Refining a nanobody against a bacterial DUF5615 domain-containing protein

The nanobody covered a surface of this bacterial DUF5615 domain-containing protein formed by one side of a helix, neighbouring strands and the loops around them. All structures and binding effects described here were predicted by computation, and none was measured in a laboratory.

Target sequence: MLQLLLDEHISPDVAKGLRRRDEPLTVYAMTEWQDGNFLGRDDAACLTEAAARKLTLVTYDRRTIPPLLKTWAESGLSHTGVIFIDDKTIAPSDIGGLVVALARLAKDARHWNWTDRICFLTR

Starting nanobody sequence: QVQLQESGGGLVQAGGSLRLSCAASRSLSNFFQWNWYRQPPGMQRELVATITSSGSTDYADSVKGRFTISRDRARNTVYLQMNSLKPEDTGVYYCNALGIGGGSNYLYNYWGQGTQVTVSS

Predicted complex (target, then binder):
């Protein structure tokens, strides 16, 4: 079952919107996680925590996360999936758009194997 | 500047087989994931098969047991073996890869031009 971790740049209102839908989706926002104590950690720590809890990371970070994924693969480490968002496709301020797109992806991908999987979120 | 070049499409009788190839202009080690999509006539493009950098595969329900995605790292090529083909498998098949572009650590979503597969009854 797909379970999401929204990175610090995604509004916790997106998590609230996803939880209110008819098909509930397990989602955590980093801004709310551990009472906010997780904020400020580097990307490697975020990936490690997501993998340990079998969460799929949702991020706009197409620049620093991908090199880490390459390093992990070269070291024989696995992650539990990353969903990348292009801000030209869905802006971070478009809360409703993010909720709809993530809900649609979760519905379509509920039975996918998310180990080492990545994708770009679409509208 | 990554280029994906599909080949192996064509006309085939129902029950037949085809093998699609997707050659990449860069080493497969630069990519995290490879996908095959198809677009049936008058319909939306749909995911058919996927393979991750670790070799894990997944398939659309409509092709499970008939199609196999694979890769050849030495030839920088990803394949789709399509067996027991049906008329409903007709469409344009696209290779898709997700990887880092040269010179920047930026993640890109690359597409090939597509190859036509036509299955006659």

Residues were numbered sequentially along each chain, not by an antibody scheme. Each variant was built on, and compared with, the best design so far, called the working design. Every change was in one of the nanobody's binding loops, CDR1, CDR2 or CDR3.

The first variant changed phenylalanine 32 to tryptophan in CDR1 and leucine 107 to glycine in CDR3. Phe32 had rested on the target's Pro66, Leu69, Lys70 and Ile118. Leu107 had hydrogen-bonded through its backbone to the target's Arg62 and lain against Arg62, Pro66, Phe84, Ile118 and Phe120. Predicted binding was far weaker, and no reliable complex emerged. Glycine probably left a hydrophobic hollow unfilled, though tryptophan may also have crowded the helix.

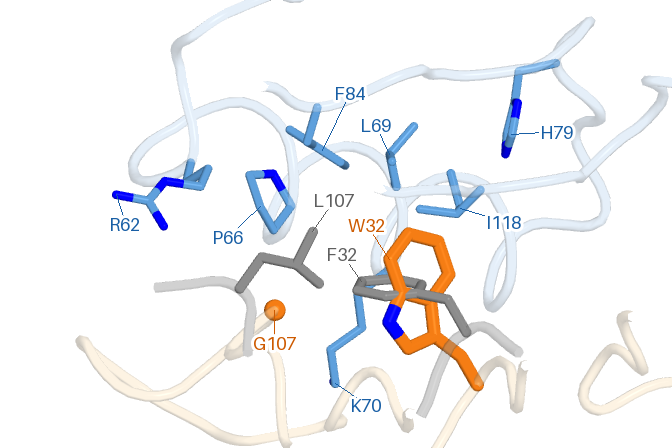
Phenylalanine 32 to tryptophan and leucine 107 to glycine, with old side chains gray, new ones orange and target residues, including Arg62, Pro66 and Ile118, blue. Here and below, any dashes link polar atoms that lie close in one sampled model; the discussion ignores those that don't recur across predictions.

Next came serine 56 to isoleucine in CDR2 and isoleucine 100 to glutamate in CDR3. Ser56 had hydrogen-bonded to the target's Asn113, and Ile100 had touched its Pro66. The pair was expected to hurt. Ile56 merely leaned on Asn113, while Glu100 traded Pro66 for a salt bridge with the target's Lys70, perhaps too little compensation on an exposed surface.

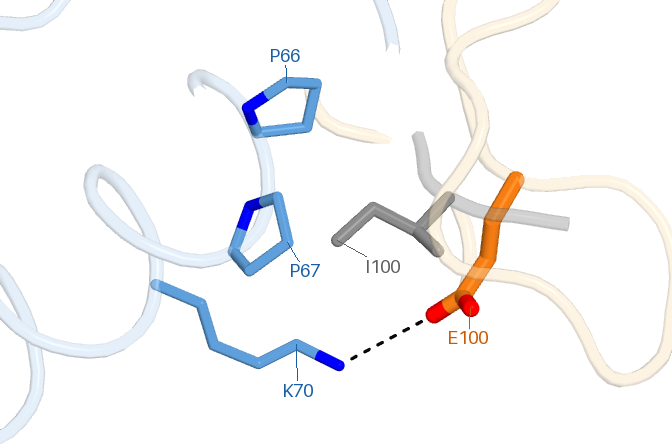
Isoleucine 100 to glutamate, near the target's Pro66, Pro67 and Lys70.

The third variant took leucine 98 to asparagine and leucine 107 to glutamine, both in CDR3. Leu98 had covered the target's Ile118, Cys119 and Phe120, beside the patch under Leu107. Predicted binding fell sharply, and the nanobody could not be placed with confidence. Polar amides, costly to strip of water, probably suited this greasy strand poorly.

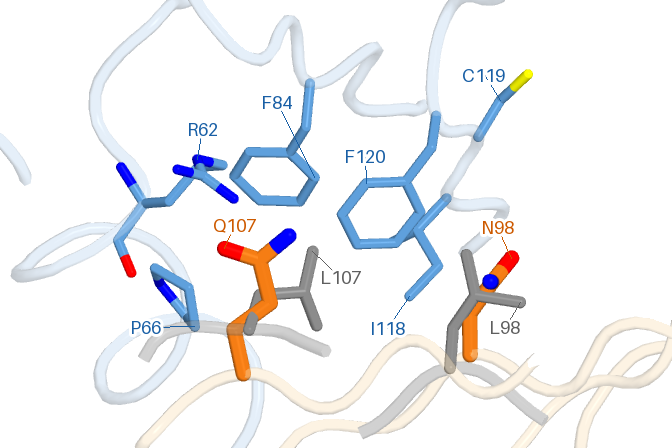
Leucine 98 to asparagine and leucine 107 to glutamine, with the target's Phe84, Ile118 and Phe120.

Serine 54 to asparagine in CDR2 was then paired with tyrosine 106 to glutamate in CDR3. Ser54 had grazed the target's Asp116, and Tyr106 had lain against its Arg62. Predicted binding was essentially unchanged, so the starting sequence remained the working design. Asn54 hydrogen-bonded to Asp116, and Glu106 formed salt bridges with the target's Arg62 and Arg63; the cost of desolvating these groups may have offset the gain.

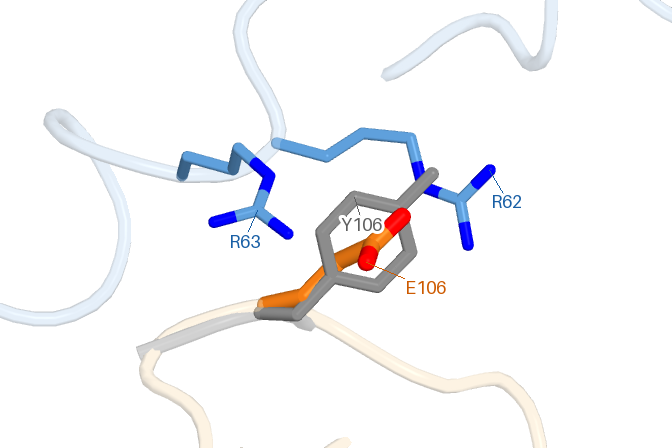
Tyrosine 106 to glutamate, beside the target's Arg62 and Arg63.

The fifth variant combined serine 53 to leucine with serine 54 to asparagine. Ser53 had no lasting contact, and Ser54 only its light one with Asp116. Predicted binding was stronger, and both changes entered the working design. Leu53 brushed the target's Ala73, and Asn54 again hydrogen-bonded to Asp116. CDR2 seemed to gain from the longer reach, though neither change was tested alone.

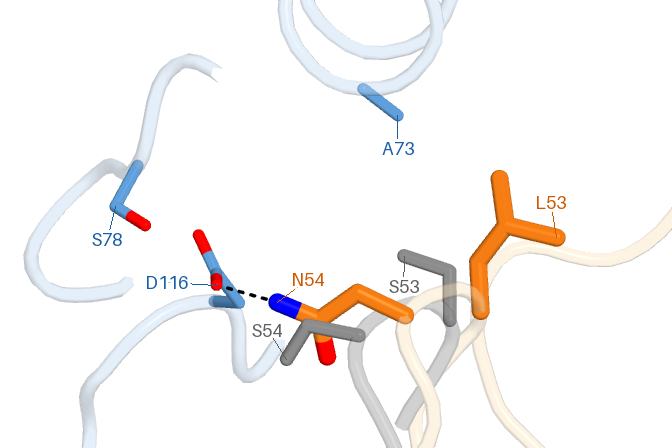
Serine 53 to leucine and serine 54 to asparagine, near the target's Ala73 and Asp116.

Tyrosine 106 to arginine was tried with leucine 107 to proline. Tyr106 by then hydrogen-bonded to Arg62 and touched Arg63, while Leu107 held Arg62, Pro66 and Phe84. These changes were expected to hurt greatly. Neither new residue stayed in contact with the target. Proline lacks a backbone amide hydrogen and probably disrupted the pairing with Arg62, and the target's arginines may have repelled Arg106.

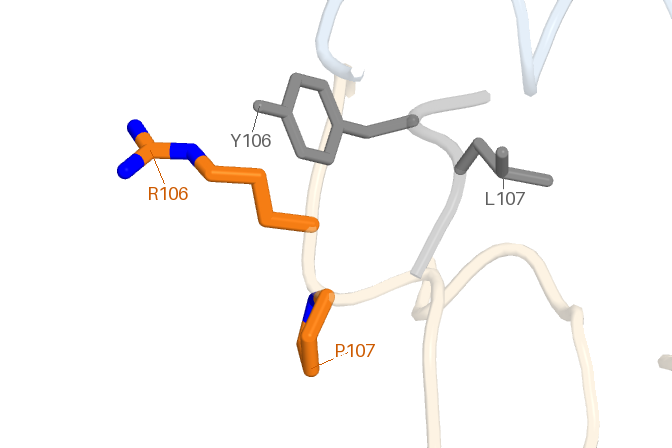
Tyrosine 106 to arginine and leucine 107 to proline, with the old binder laid onto the new pose and no target residue close enough to draw.

The seventh variant changed tyrosine 59 to tryptophan in CDR2 and leucine 107 to phenylalanine. Tyr59 had skimmed the target's Trp112, and Leu107 sat as before. Binding was predicted to weaken. Trp59 made no stable contact. Phe107 kept the backbone bonds and reached Ile118 and Phe120, but the nanobody's Leu98 lost Phe120 and its Tyr106 lost the bond to Arg62, suggesting that the ring displaced its neighbours.

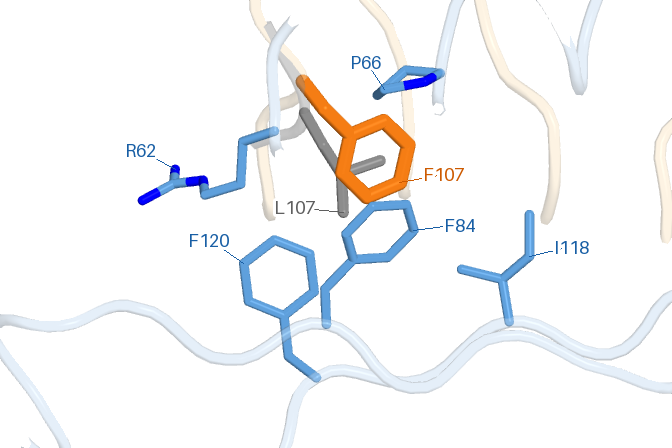
Leucine 107 to phenylalanine, among the target's Arg62, Phe84, Ile118 and Phe120.

Asparagine 54 to tyrosine came with tyrosine 106 to aspartate, replacing residues that had hydrogen-bonded to Asp116 and Arg62, respectively. The result was weaker predicted binding. Tyr54 bonded to the backbone of Ala73 and only rested on Asp116. Asp106 hardly reached Arg62 and Arg63, so it was possibly too short to replace the ring.

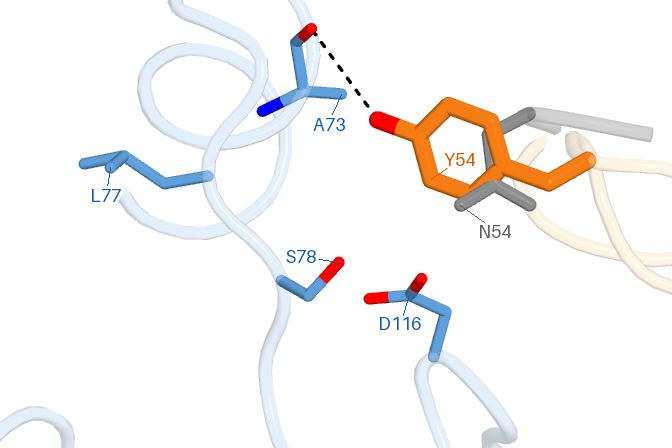
Asparagine 54 to tyrosine, near the target's Ala73, Leu77 and Asp116.

Asparagine 54 to tyrosine was also combined with phenylalanine 32 to isoleucine. Asn54 had bonded to Asp116, and Phe32 had spanned the target's helix and Ile118. This pairing was expected to hurt. Tyr54 lay on Ala73 without the Asp116 bond, and Ile32 kept only Ile118, perhaps because a side chain branching so near the backbone could not reach the helix.

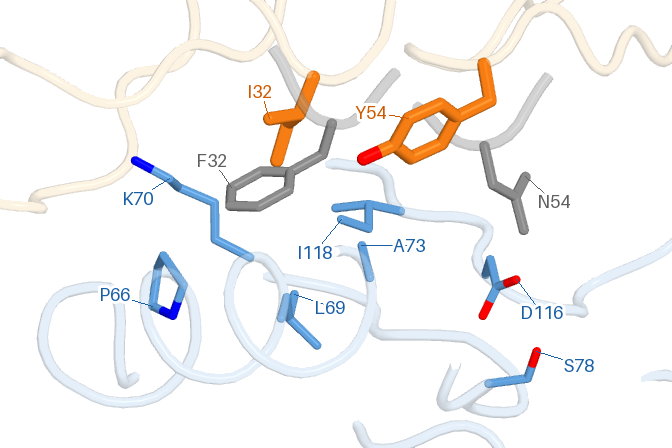
Phenylalanine 32 to isoleucine and asparagine 54 to tyrosine, with the target's Pro66, Ala73, Asp116 and Ile118.

The tenth variant took leucine 107 to methionine and asparagine 109 to methionine in CDR3. Leu107 had engaged Arg62, Pro66 and Phe84, and Asn109 had touched Phe120. Predicted binding stayed about level, and the changes were not kept. Met107 preserved those contacts and added Ile118 and Phe120, while Met109 stayed on Phe120. A flexible hydrophobic chain apparently served about as well as leucine.

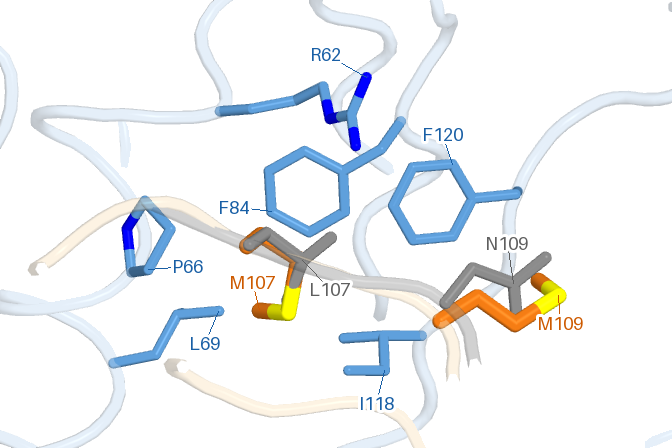
Leucine 107 to methionine and asparagine 109 to methionine, with the target's Arg62, Phe84 and Phe120.

Tyrosine 59 to arginine followed, together with asparagine 105 to isoleucine in CDR3. Tyr59 had lightly touched Trp112, and Asn105 had rested on the target's Pro67. Predicted binding was weaker. Arg59 found no partner, while Ile105 kept Pro67 and added Arg63, so the contacts offered no clear explanation.

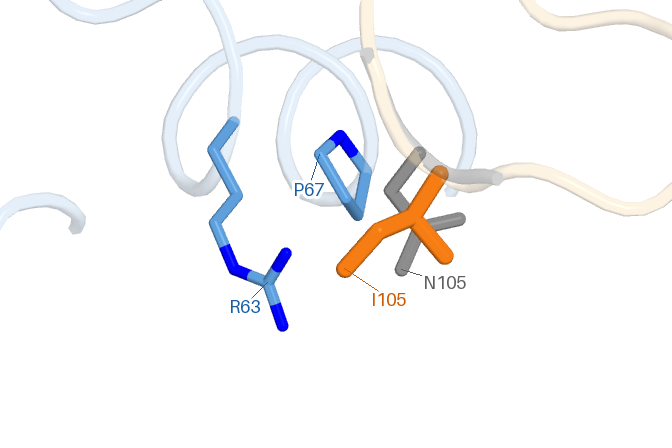
Asparagine 105 to isoleucine, beside the target's Arg63 and Pro67.

The twelfth variant changed leucine 53 to isoleucine and tyrosine 59 to serine, whose old side chains had only grazed Ala73 and Trp112, respectively. The changes were expected to help, and both were carried forward. Ile53 settled against Ala73, a closer hydrophobic fit that may explain the gain. Ser59 made no lasting contact, and its share was unknown.

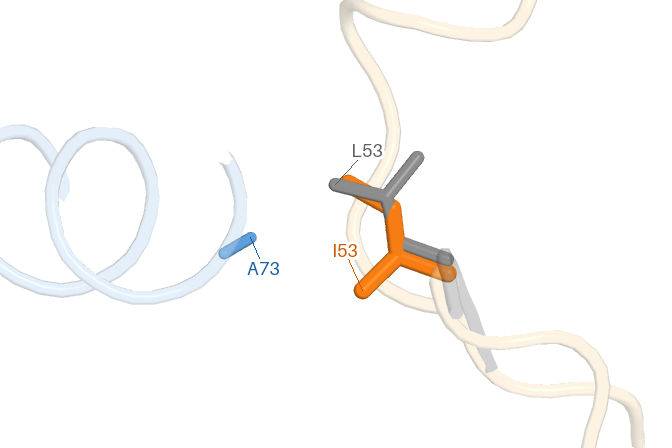
Leucine 53 to isoleucine, next to the target's Ala73.

Tyrosine 106 to aspartate was then joined by asparagine 109 to leucine. Tyr106 had lain along Arg62 and Arg63, and Asn109 on Phe120. Predicted binding declined. Asp106 formed a salt bridge with Arg63 but left Arg62, and Leu109 remained on Phe120. The nanobody's Phe32, Gln33 and Leu98 also lost some packing, suggesting a looser fit overall.

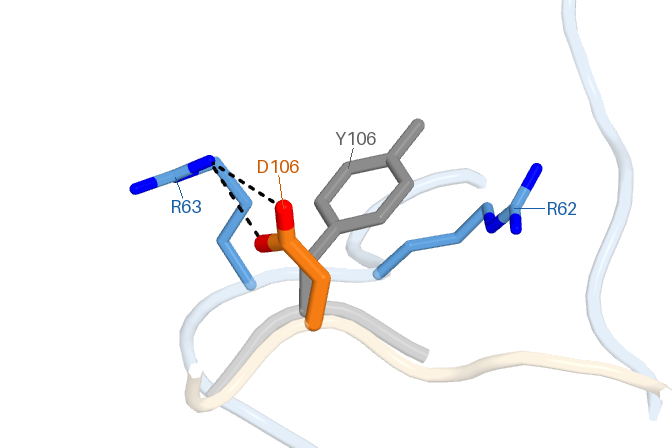
Tyrosine 106 to aspartate, beside the target's Arg62 and Arg63.

Phenylalanine 32 to leucine was tested with isoleucine 100 to phenylalanine. Phe32 had touched Pro66, Leu69, Lys70 and Ile118, and Ile100 only Pro66. Binding was predicted to be stronger, and this became the working design. Leu32 kept all those partners, Phe100 spread across Pro66, Pro67 and Lys70, and the backbone of the nanobody's Ser29 bonded to Lys70. The smaller leucine may have made room for a ring to cover the helix.

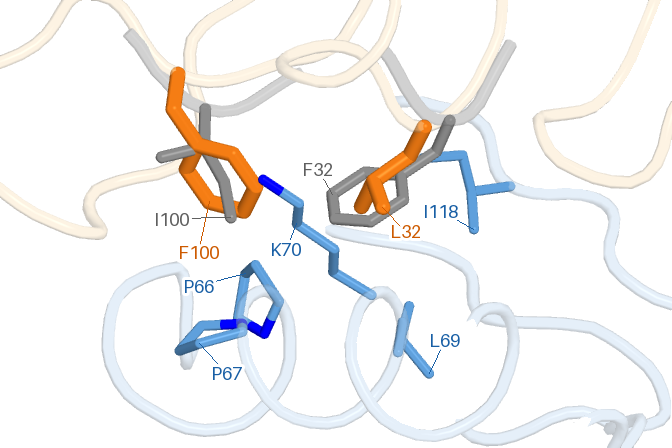
Phenylalanine 32 to leucine and isoleucine 100 to phenylalanine, with the target's Pro66, Pro67, Lys70 and Ile118.

Another variant changed asparagine 30 to arginine and leucine 32 to methionine, both in CDR1. Asn30 had brushed Lys70, and Leu32 had bridged the helix and Ile118. These were expected to hurt. Arg30 had no stable contact, possibly repelled by Lys70, and Met32 lost Pro66, suggesting a poorer match in shape.

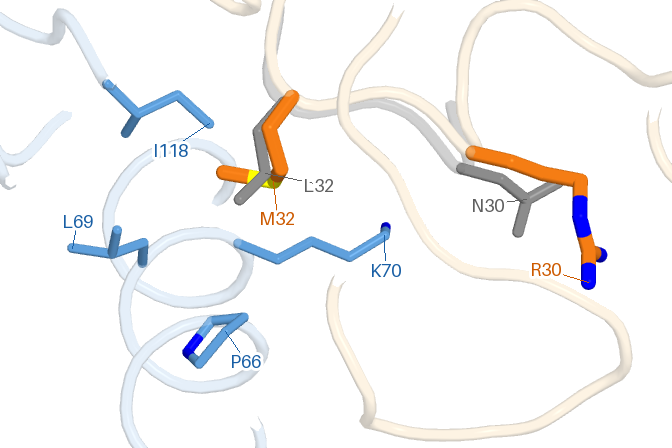
Asparagine 30 to arginine and leucine 32 to methionine, near the target's Pro66, Leu69 and Lys70.

The best design overall was the fourteenth variant, carrying Leu32, Ile53, Asn54, Ser59 and Phe100. Its interface was modelled with confidence, and its predicted binding was far stronger than at the start.

Final nanobody sequence: QVQLQESGGGLVQAGGSLRLSCAASRSLSNFLQWNWYRQPPGMQRELVATITINGSTDSADSVKGRFTISRDRARNTVYLQMNSLKPEDTGVYYCNALGFGGGSNYLYNYWGQGTQVTVSS

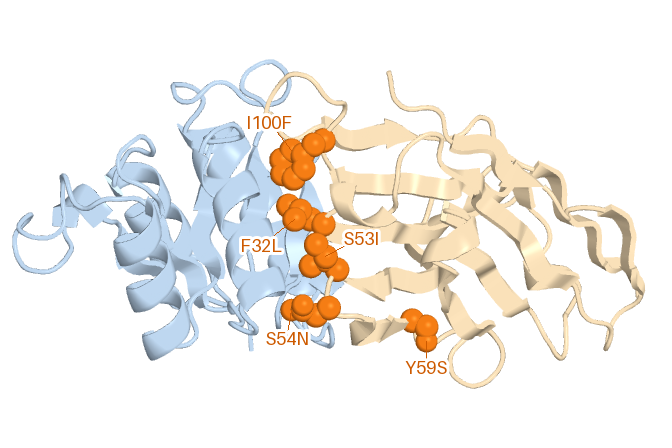
The whole final complex, with the target pale blue, the nanobody pale orange and side chains differing from the start as orange spheres.

Because changes came in pairs, preferences at single positions remained inferences. The predictions favored hydrophobic cover for the target's Pro66, Phe84, Ile118 and Phe120, supplied by leucine at nanobody position 98 and leucine or methionine at 107, with its backbone free to bond to Arg62. On the helix, they favored leucine at 32 together with phenylalanine at 100, and isoleucine at 53 against Ala73. Around this core, the nanobody's Asn54 bonded to the target's Asp116, its Tyr106 to Arg62, its Gln33 to the Ile118 backbone and its Asp58 to Asn113 and Arg117. The predictions argued most strongly against variants with glycine, proline or glutamine at 107, and also against tyrosine at 54, aspartate at 106 and added arginines. New salt bridges with the target's Lys70, Arg62 or Arg63 brought no predicted net gain in the variants that formed them.